The target is a bacterial UBP-type domain-containing protein: MSDSHGTKDDNDGSGGFHAIDQSVPPSGTGCVECDRDGSWWVHLRRCAACGHIGCCDDSINRHATAHAEQTGHRIIQSFEPGEDWFWDYTEQRFVSGPRLAPPDSRPESQPVPGPAGRVPENWLEIVQSQDGPHT

The starting design is an 84-residue helical minibinder: GLSKREKLRRLREIRREFREELKKARTVEEKEEVMRKAMEELYSEVLDEEDRRRVEAAAKEKGIDYYDREAFEMFLAFVGQLLD

The site on the target has an aromatic patch (W85, W87, F94), a polar region where D57 and D58 lie near H43 and R45, and a helix carrying Q128. The binder lays helix 4 and the preceding loop across the first two, while its helix 2 meets the third. All structures and binding effects described here are computed, and none has been measured.

## Round 1: positions 68 and 81

D68→R with Q81→M is disfavored by the calculation. In the parent sequence, loop residue D68 hydrogen-bonds to target H43, and Q81 in helix 4 to the backbone of target F94. The variant cannot be placed reliably, so we cannot tell which replacement does the harm.

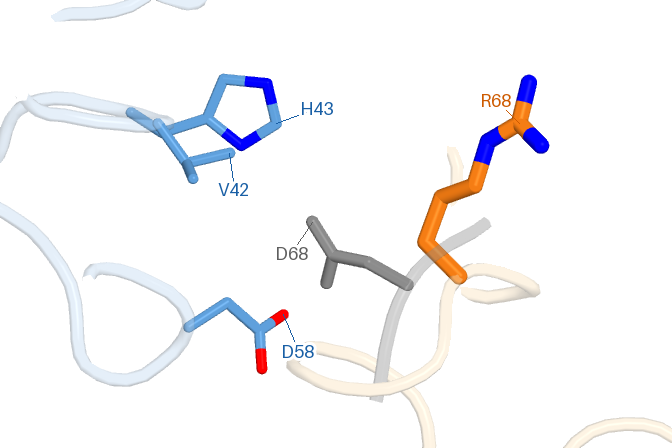
D68→R laid onto the parent's pose, with the old side chain gray, the new one orange, and target V42, H43 and D58 blue. Each close-up shows one of several predicted models, with close polar atoms joined by dashes; the description keeps to bonds found in a majority of the models.

## Round 2: positions 65 and 68

The loop edits D65→K and D68→L are together predicted to be advantageous, and both enter the parent sequence. Leucine gives up the bond to target H43 but rests against target D58 without repelling it, while K65 just reaches target E83. The backbone of binder A71 gains a hydrogen bond to D58, though binder R69 loses its salt bridge there. Shedding negative charge beside an acidic surface plausibly helps.

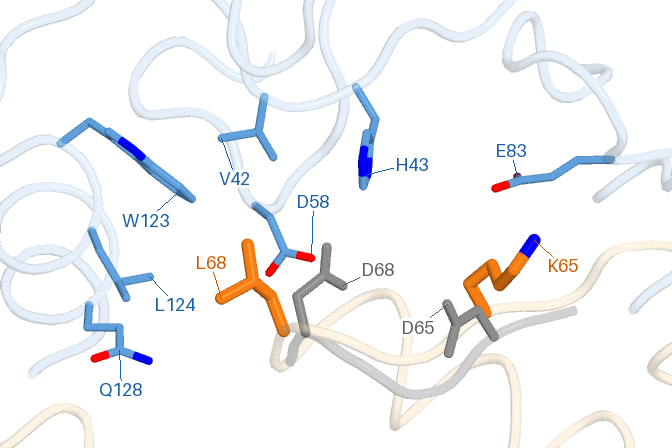
D68→L and D65→K near target H43, D58 and E83.

## Round 3: positions 61 and 77

E61→D with A77→S is predicted to be tolerated, without gain, and is not kept. Position 61 in helix 3 makes no lasting target contact. Serine preserves alanine's contact with target W87 and adds a hydrogen bond to the target Q92 backbone, perhaps only repaying the cost of taking a hydroxyl out of water.

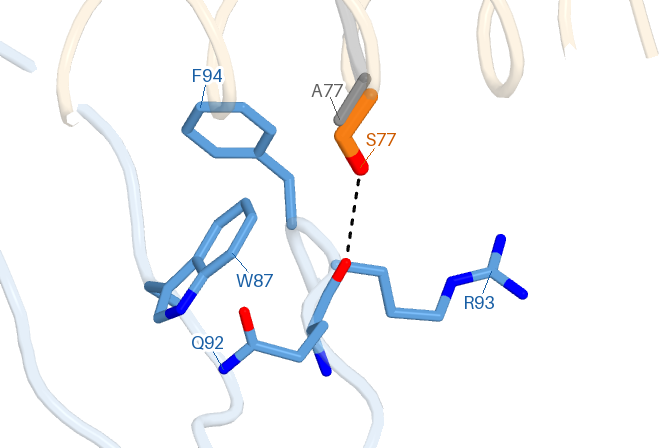
A77→S beside target W87 and Q92.

## Round 4: positions 23 and 28

K23→Q and V28→L leave predicted binding about level, so the parent sequence stands. The longer leucine in helix 2 reaches target E125 as well as Q128, and position 23 in helix 1 grazes target H134 instead of P133. Extra contact with these polar side chains seems worth little.

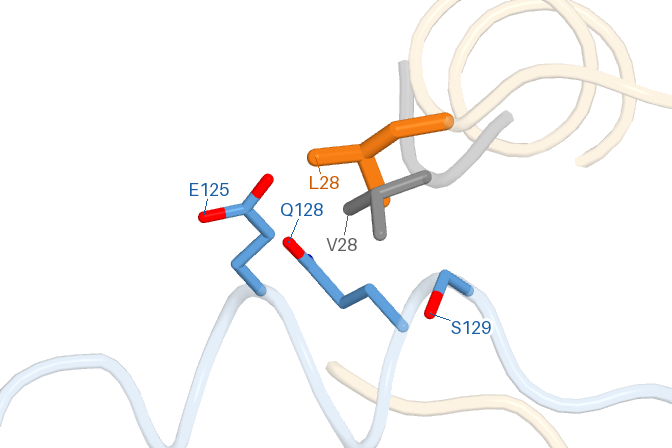
V28→L near target E125 and Q128, with the old binder laid onto the new pose.

## Round 5: positions 23 and 65

The calculation is indifferent to K23→L with K65→M, and neither is retained. L23 skims target P133 as lysine did, and M65 trades a faint contact with target E83 for packing against H43. A positive charge at 65 looks dispensable in this background.

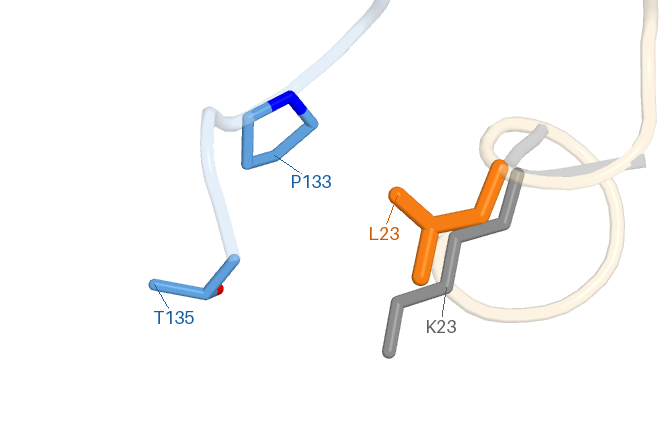
K23→L near target P133 and T135, with the old binder laid onto the new pose.

## Round 6: positions 31 and 78

K31→R with F78→Y gives a better predicted binder and becomes the parent sequence. From helix 2, lysine bonded to the backbone of target Q128; arginine's broader guanidinium group engages S129 too. Y78 lies against target F94 just as phenylalanine did. The contacts point toward arginine, but the edits are not tested separately.

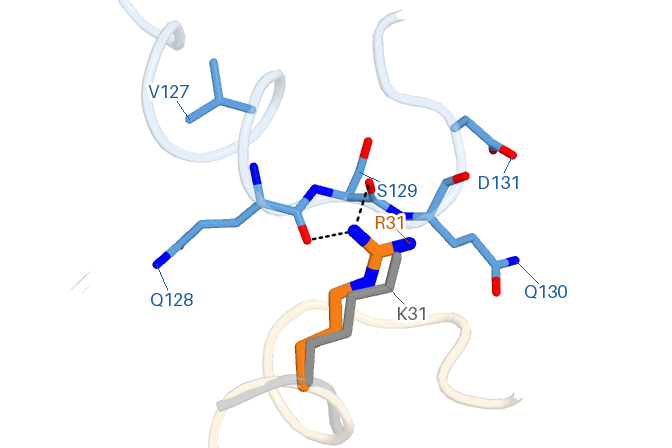
K31→R at target Q128 and S129, with the old binder laid onto the new pose.

## Round 7: positions 70 and 74

E70→D and M74→E, both in helix 4, are together predicted to be severely damaging. The parent's E70 forms a salt bridge with target R45, and its M74 nestles among target W85, W87 and F94. No trustworthy pose emerges, but a shorter acid may fall short of R45, and burying a carboxylate among aromatic rings is usually costly.

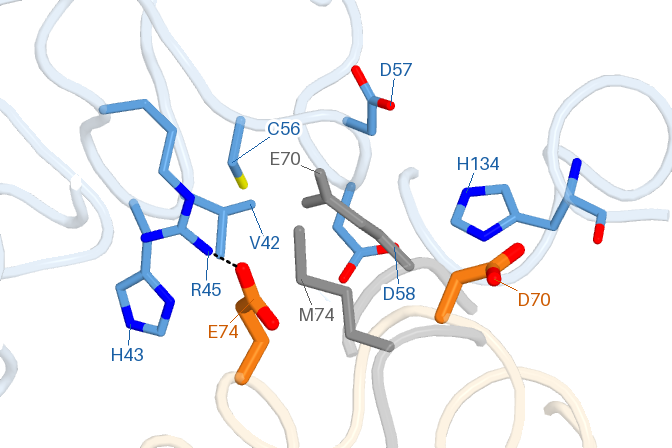
E70→D and M74→E, with target R45, D57 and D58.

## Round 8: positions 31 and 68

R31→E with L68→D is strongly disfavored by the calculation. The binder shifts, and E31 cannot donate arginine's hydrogen bonds to the target backbone. D68 bonds to target H43 and pairs with R45, but sits close to the target acids D58 and E83. Repulsion and the lost helix 2 bonds probably outweigh those gains.

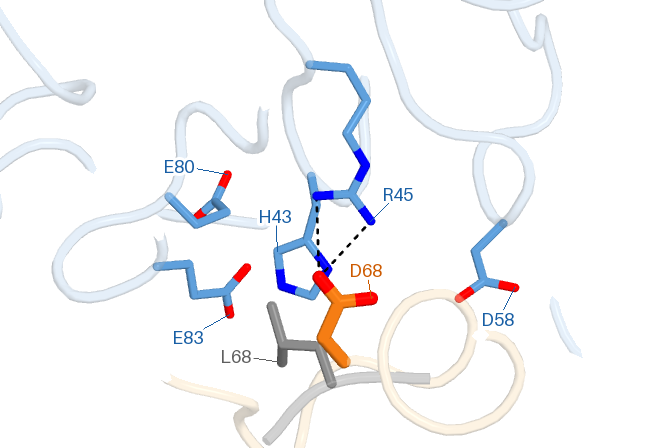
L68→D among target H43, R45, D58 and E83, with the old binder laid onto the new pose.

## Round 9: positions 31 and 67

R31→M with Y67→L makes a poorer predicted binder. Methionine still leans on target Q128 but loses the hydrogen bonds to the backbone there and at S129. Loop position 67 only brushes Q128 either way, so the missing donor at 31 is the likelier cause.

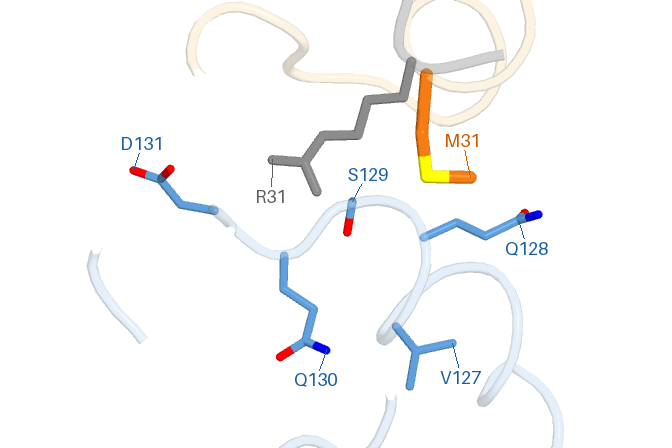
R31→M beside target Q128 and S129.

## Round 10: positions 25 and 68

A25→T with L68→Y is computed to be unfavorable. Loop position 25 has no persistent contact with the target. Tyrosine keeps the contact with target D58 and extends to L124 and V127, so the contacts alone do not explain the decline.

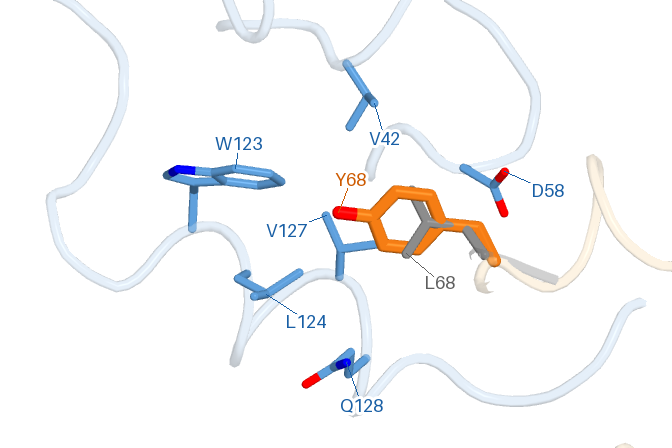
L68→Y with target D58, L124 and V127.

## Round 11: positions 68 and 74

L68→V with M74→Q yields a far poorer predicted binder, whose placement is uncertain. Valine has less reach than leucine toward target D58. Glutamine is about methionine's length but would bring a polar amide to the aromatic patch, a likely mismatch.

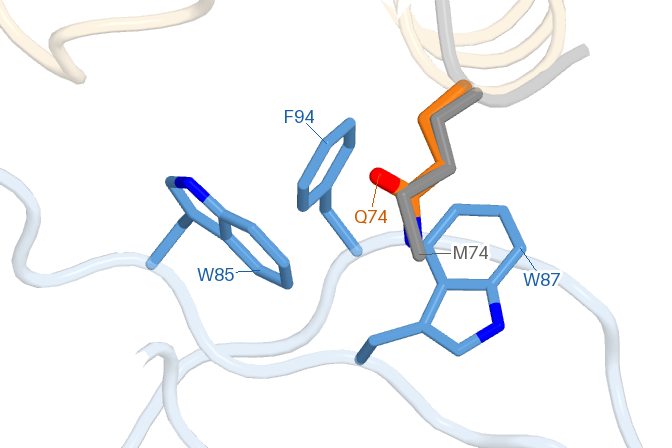
M74→Q at target W85, W87 and F94.

## Round 12: positions 74 and 77

M74→I and A77→N are heavily disfavored by the calculation, which finds no convincing pose. Both original residues touch target W87. Isoleucine is hydrophobic but branched, and may not fit where flexible methionine does; alternatively, asparagine may crowd a spot that accepts alanine or serine.

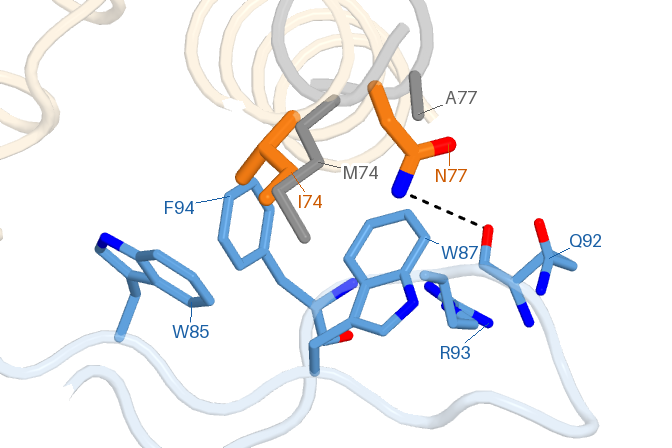
M74→I and A77→N against target W85, W87 and F94.

## Round 13: positions 78 and 81

Y78→E with Q81→G is predicted to be very damaging. In the parent sequence both residues contact target F94, and Q81 also lies along target R93. The variant's geometry is unresolved, but replacing a ring with a charge and removing the amide presumably loosens this end of helix 4. Glycine may also fray it.

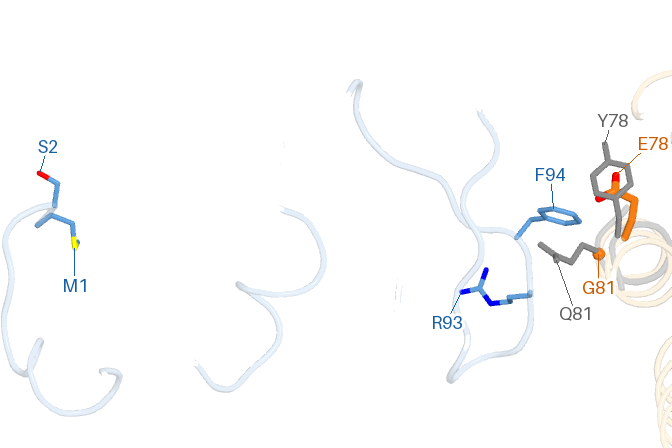
Y78→E and Q81→G near target R93 and F94.

## Round 14: positions 68 and 69

L68→R with R69→D is computed to be highly unfavorable. R68 still touches target D58, but the binder moves, and the backbone hydrogen bonds from its residues 69 and 71 to D58 disappear. D69 puts a negative charge beside that aspartate, which may dislodge the start of helix 4.

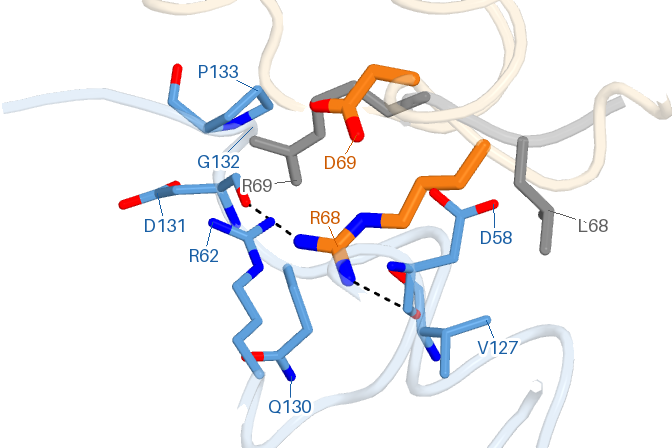
L68→R and R69→D near target D58, R62 and P133.

## Round 15: positions 69 and 78

R69→H with Y78→W produces a much poorer predicted binder. H69 retains the backbone bond to target D58, and W78 still meets target F94, so the contacts offer no clear reason. Lost positive charge or excess ring size could be responsible.

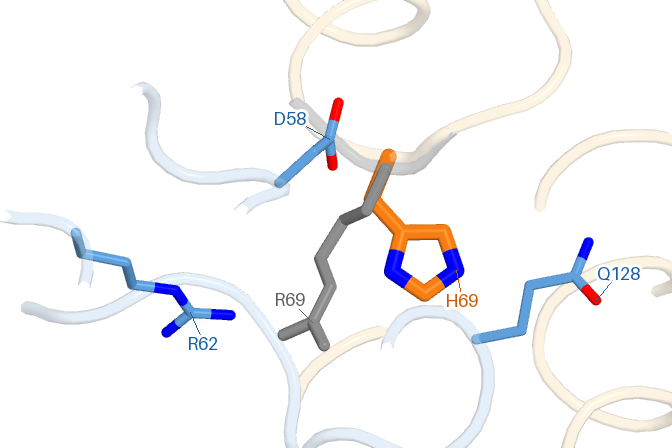
R69→H with target D58, R62 and Q128.

## Round 16: positions 71 and 78

A71→E with Y78→F is strongly favored by the calculation, and both edits join the parent sequence. E71, early in helix 4, keeps the backbone bond to target D58 and, despite their like charges, reaches target H43 with a hydrogen bond. F78 stays against target F94.

Nearby, binder K62 gains a backbone bond to target D84, binder I64 settles on target W85, and binder K65 forms a salt bridge with target E83. E71 may help seat this whole stretch, although removing the tyrosine hydroxyl could contribute.

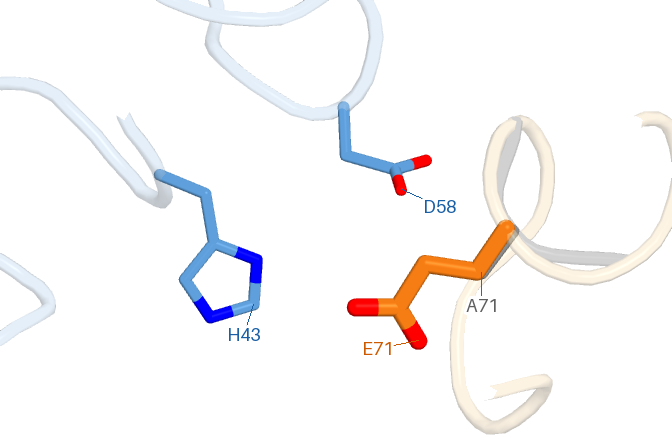
A71→E beside target H43 and D58.

## Round 17: positions 62 and 69

K62→L with R69→K is predicted to be tolerated but no better, and is not carried forward. In helix 3, L62 keeps the bond to target D84, which uses only backbone atoms. K69 holds its backbone bond to target D58 and finds the backbone of target V127 and Q130, possibly offsetting the loss of binder E70's salt bridge to target R45.

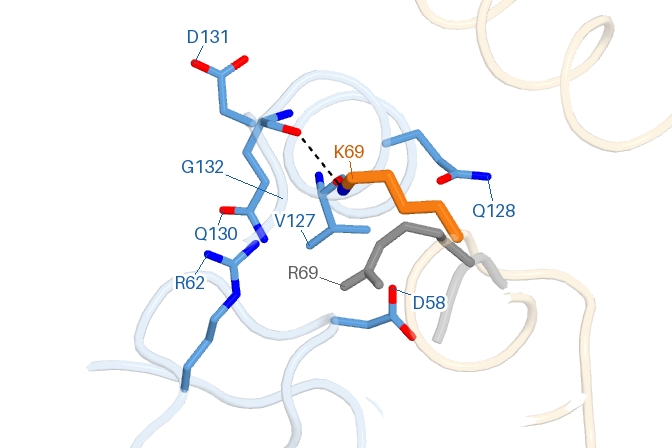
R69→K among target D58, V127 and Q130.

## Round 18: positions 15 and 62

R15→S with K62→G is computed to be sharply unfavorable. Position 15 in helix 1 makes no stable target contact. G62 loses the bond to target D84, and binder I64 comes away from target W85 and F94. Since leucine preserved that bond, glycine's flexibility is a reasonable suspect.

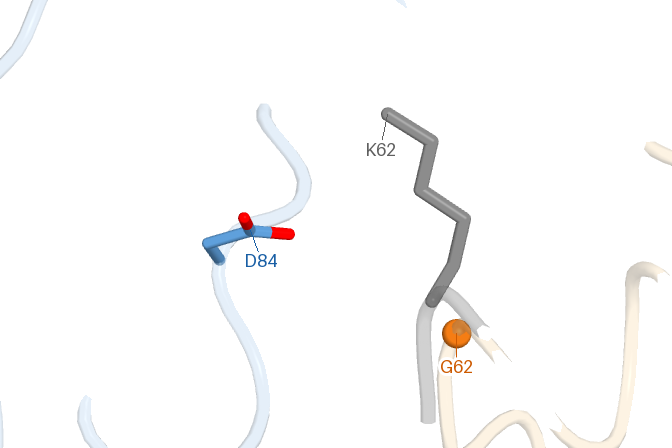
K62→G opposite target D84.

## Round 19: positions 15 and 32

R15→K with E32→D is neutral in the calculation, leaving the parent sequence unchanged. Both edits conserve charge, K15 remains off the interface, and position 32 in helix 2 only grazes target Q128 before and after.

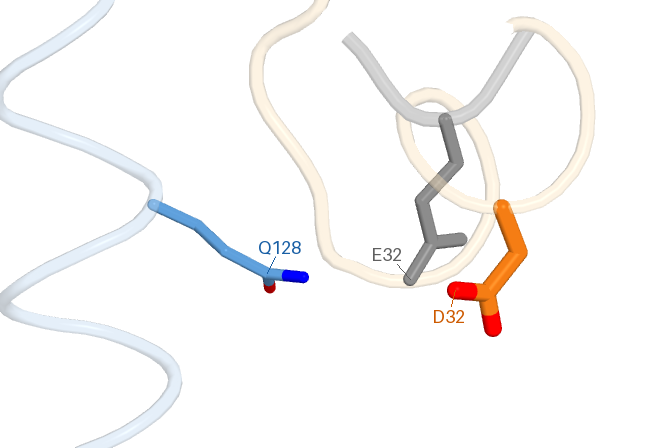
E32→D near target Q128.

## What this target wants

The best design comes from round 16 and is a far better predicted binder than the start. It carries K31→R, D65→K, D68→L and A71→E, with position 78 back at phenylalanine.

Its sequence is: GLSKREKLRRLREIRREFREELKKARTVEEREEVMRKAMEELYSEVLDEEDRRRVEAAAKEKGIKYYLREEFEMFLAFVGQLLD

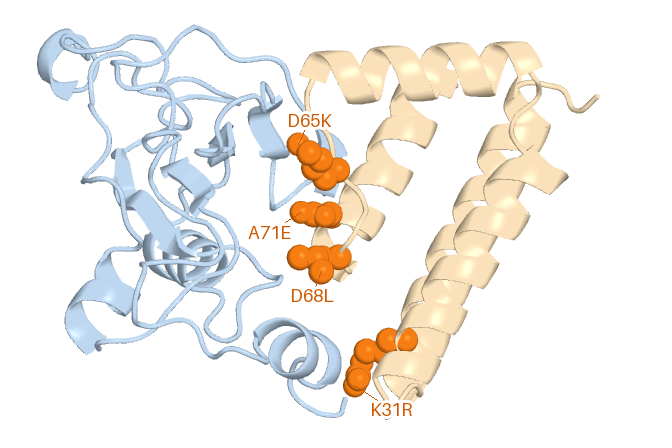
The final complex, with the target pale blue, the binder pale orange, and side chains that differ from the start as orange spheres.

The predictions favor covering the target's aromatic patch with binder I64, M74 and F78, a small residue at 77, and Q81 bonding to the target F94 backbone. At the polar region, they favor the backbone of binder residues 69 to 71 bonding to target D58, with leucine at 68, arginine or lysine at 69, and glutamates at 70 and 71 reaching target R45 and H43. On the flanks, they favor a donor such as arginine at 31 for the target Q128 backbone, and a helix-friendly residue at 62 opposite target D84.

Disfavored variants carry polar or branched replacements for M74, an acid at 31, 68, 69 or 78, arginine or tyrosine at 68, or glycine at 62 or 81. Because the edits come in pairs, each single-position preference remains an inference.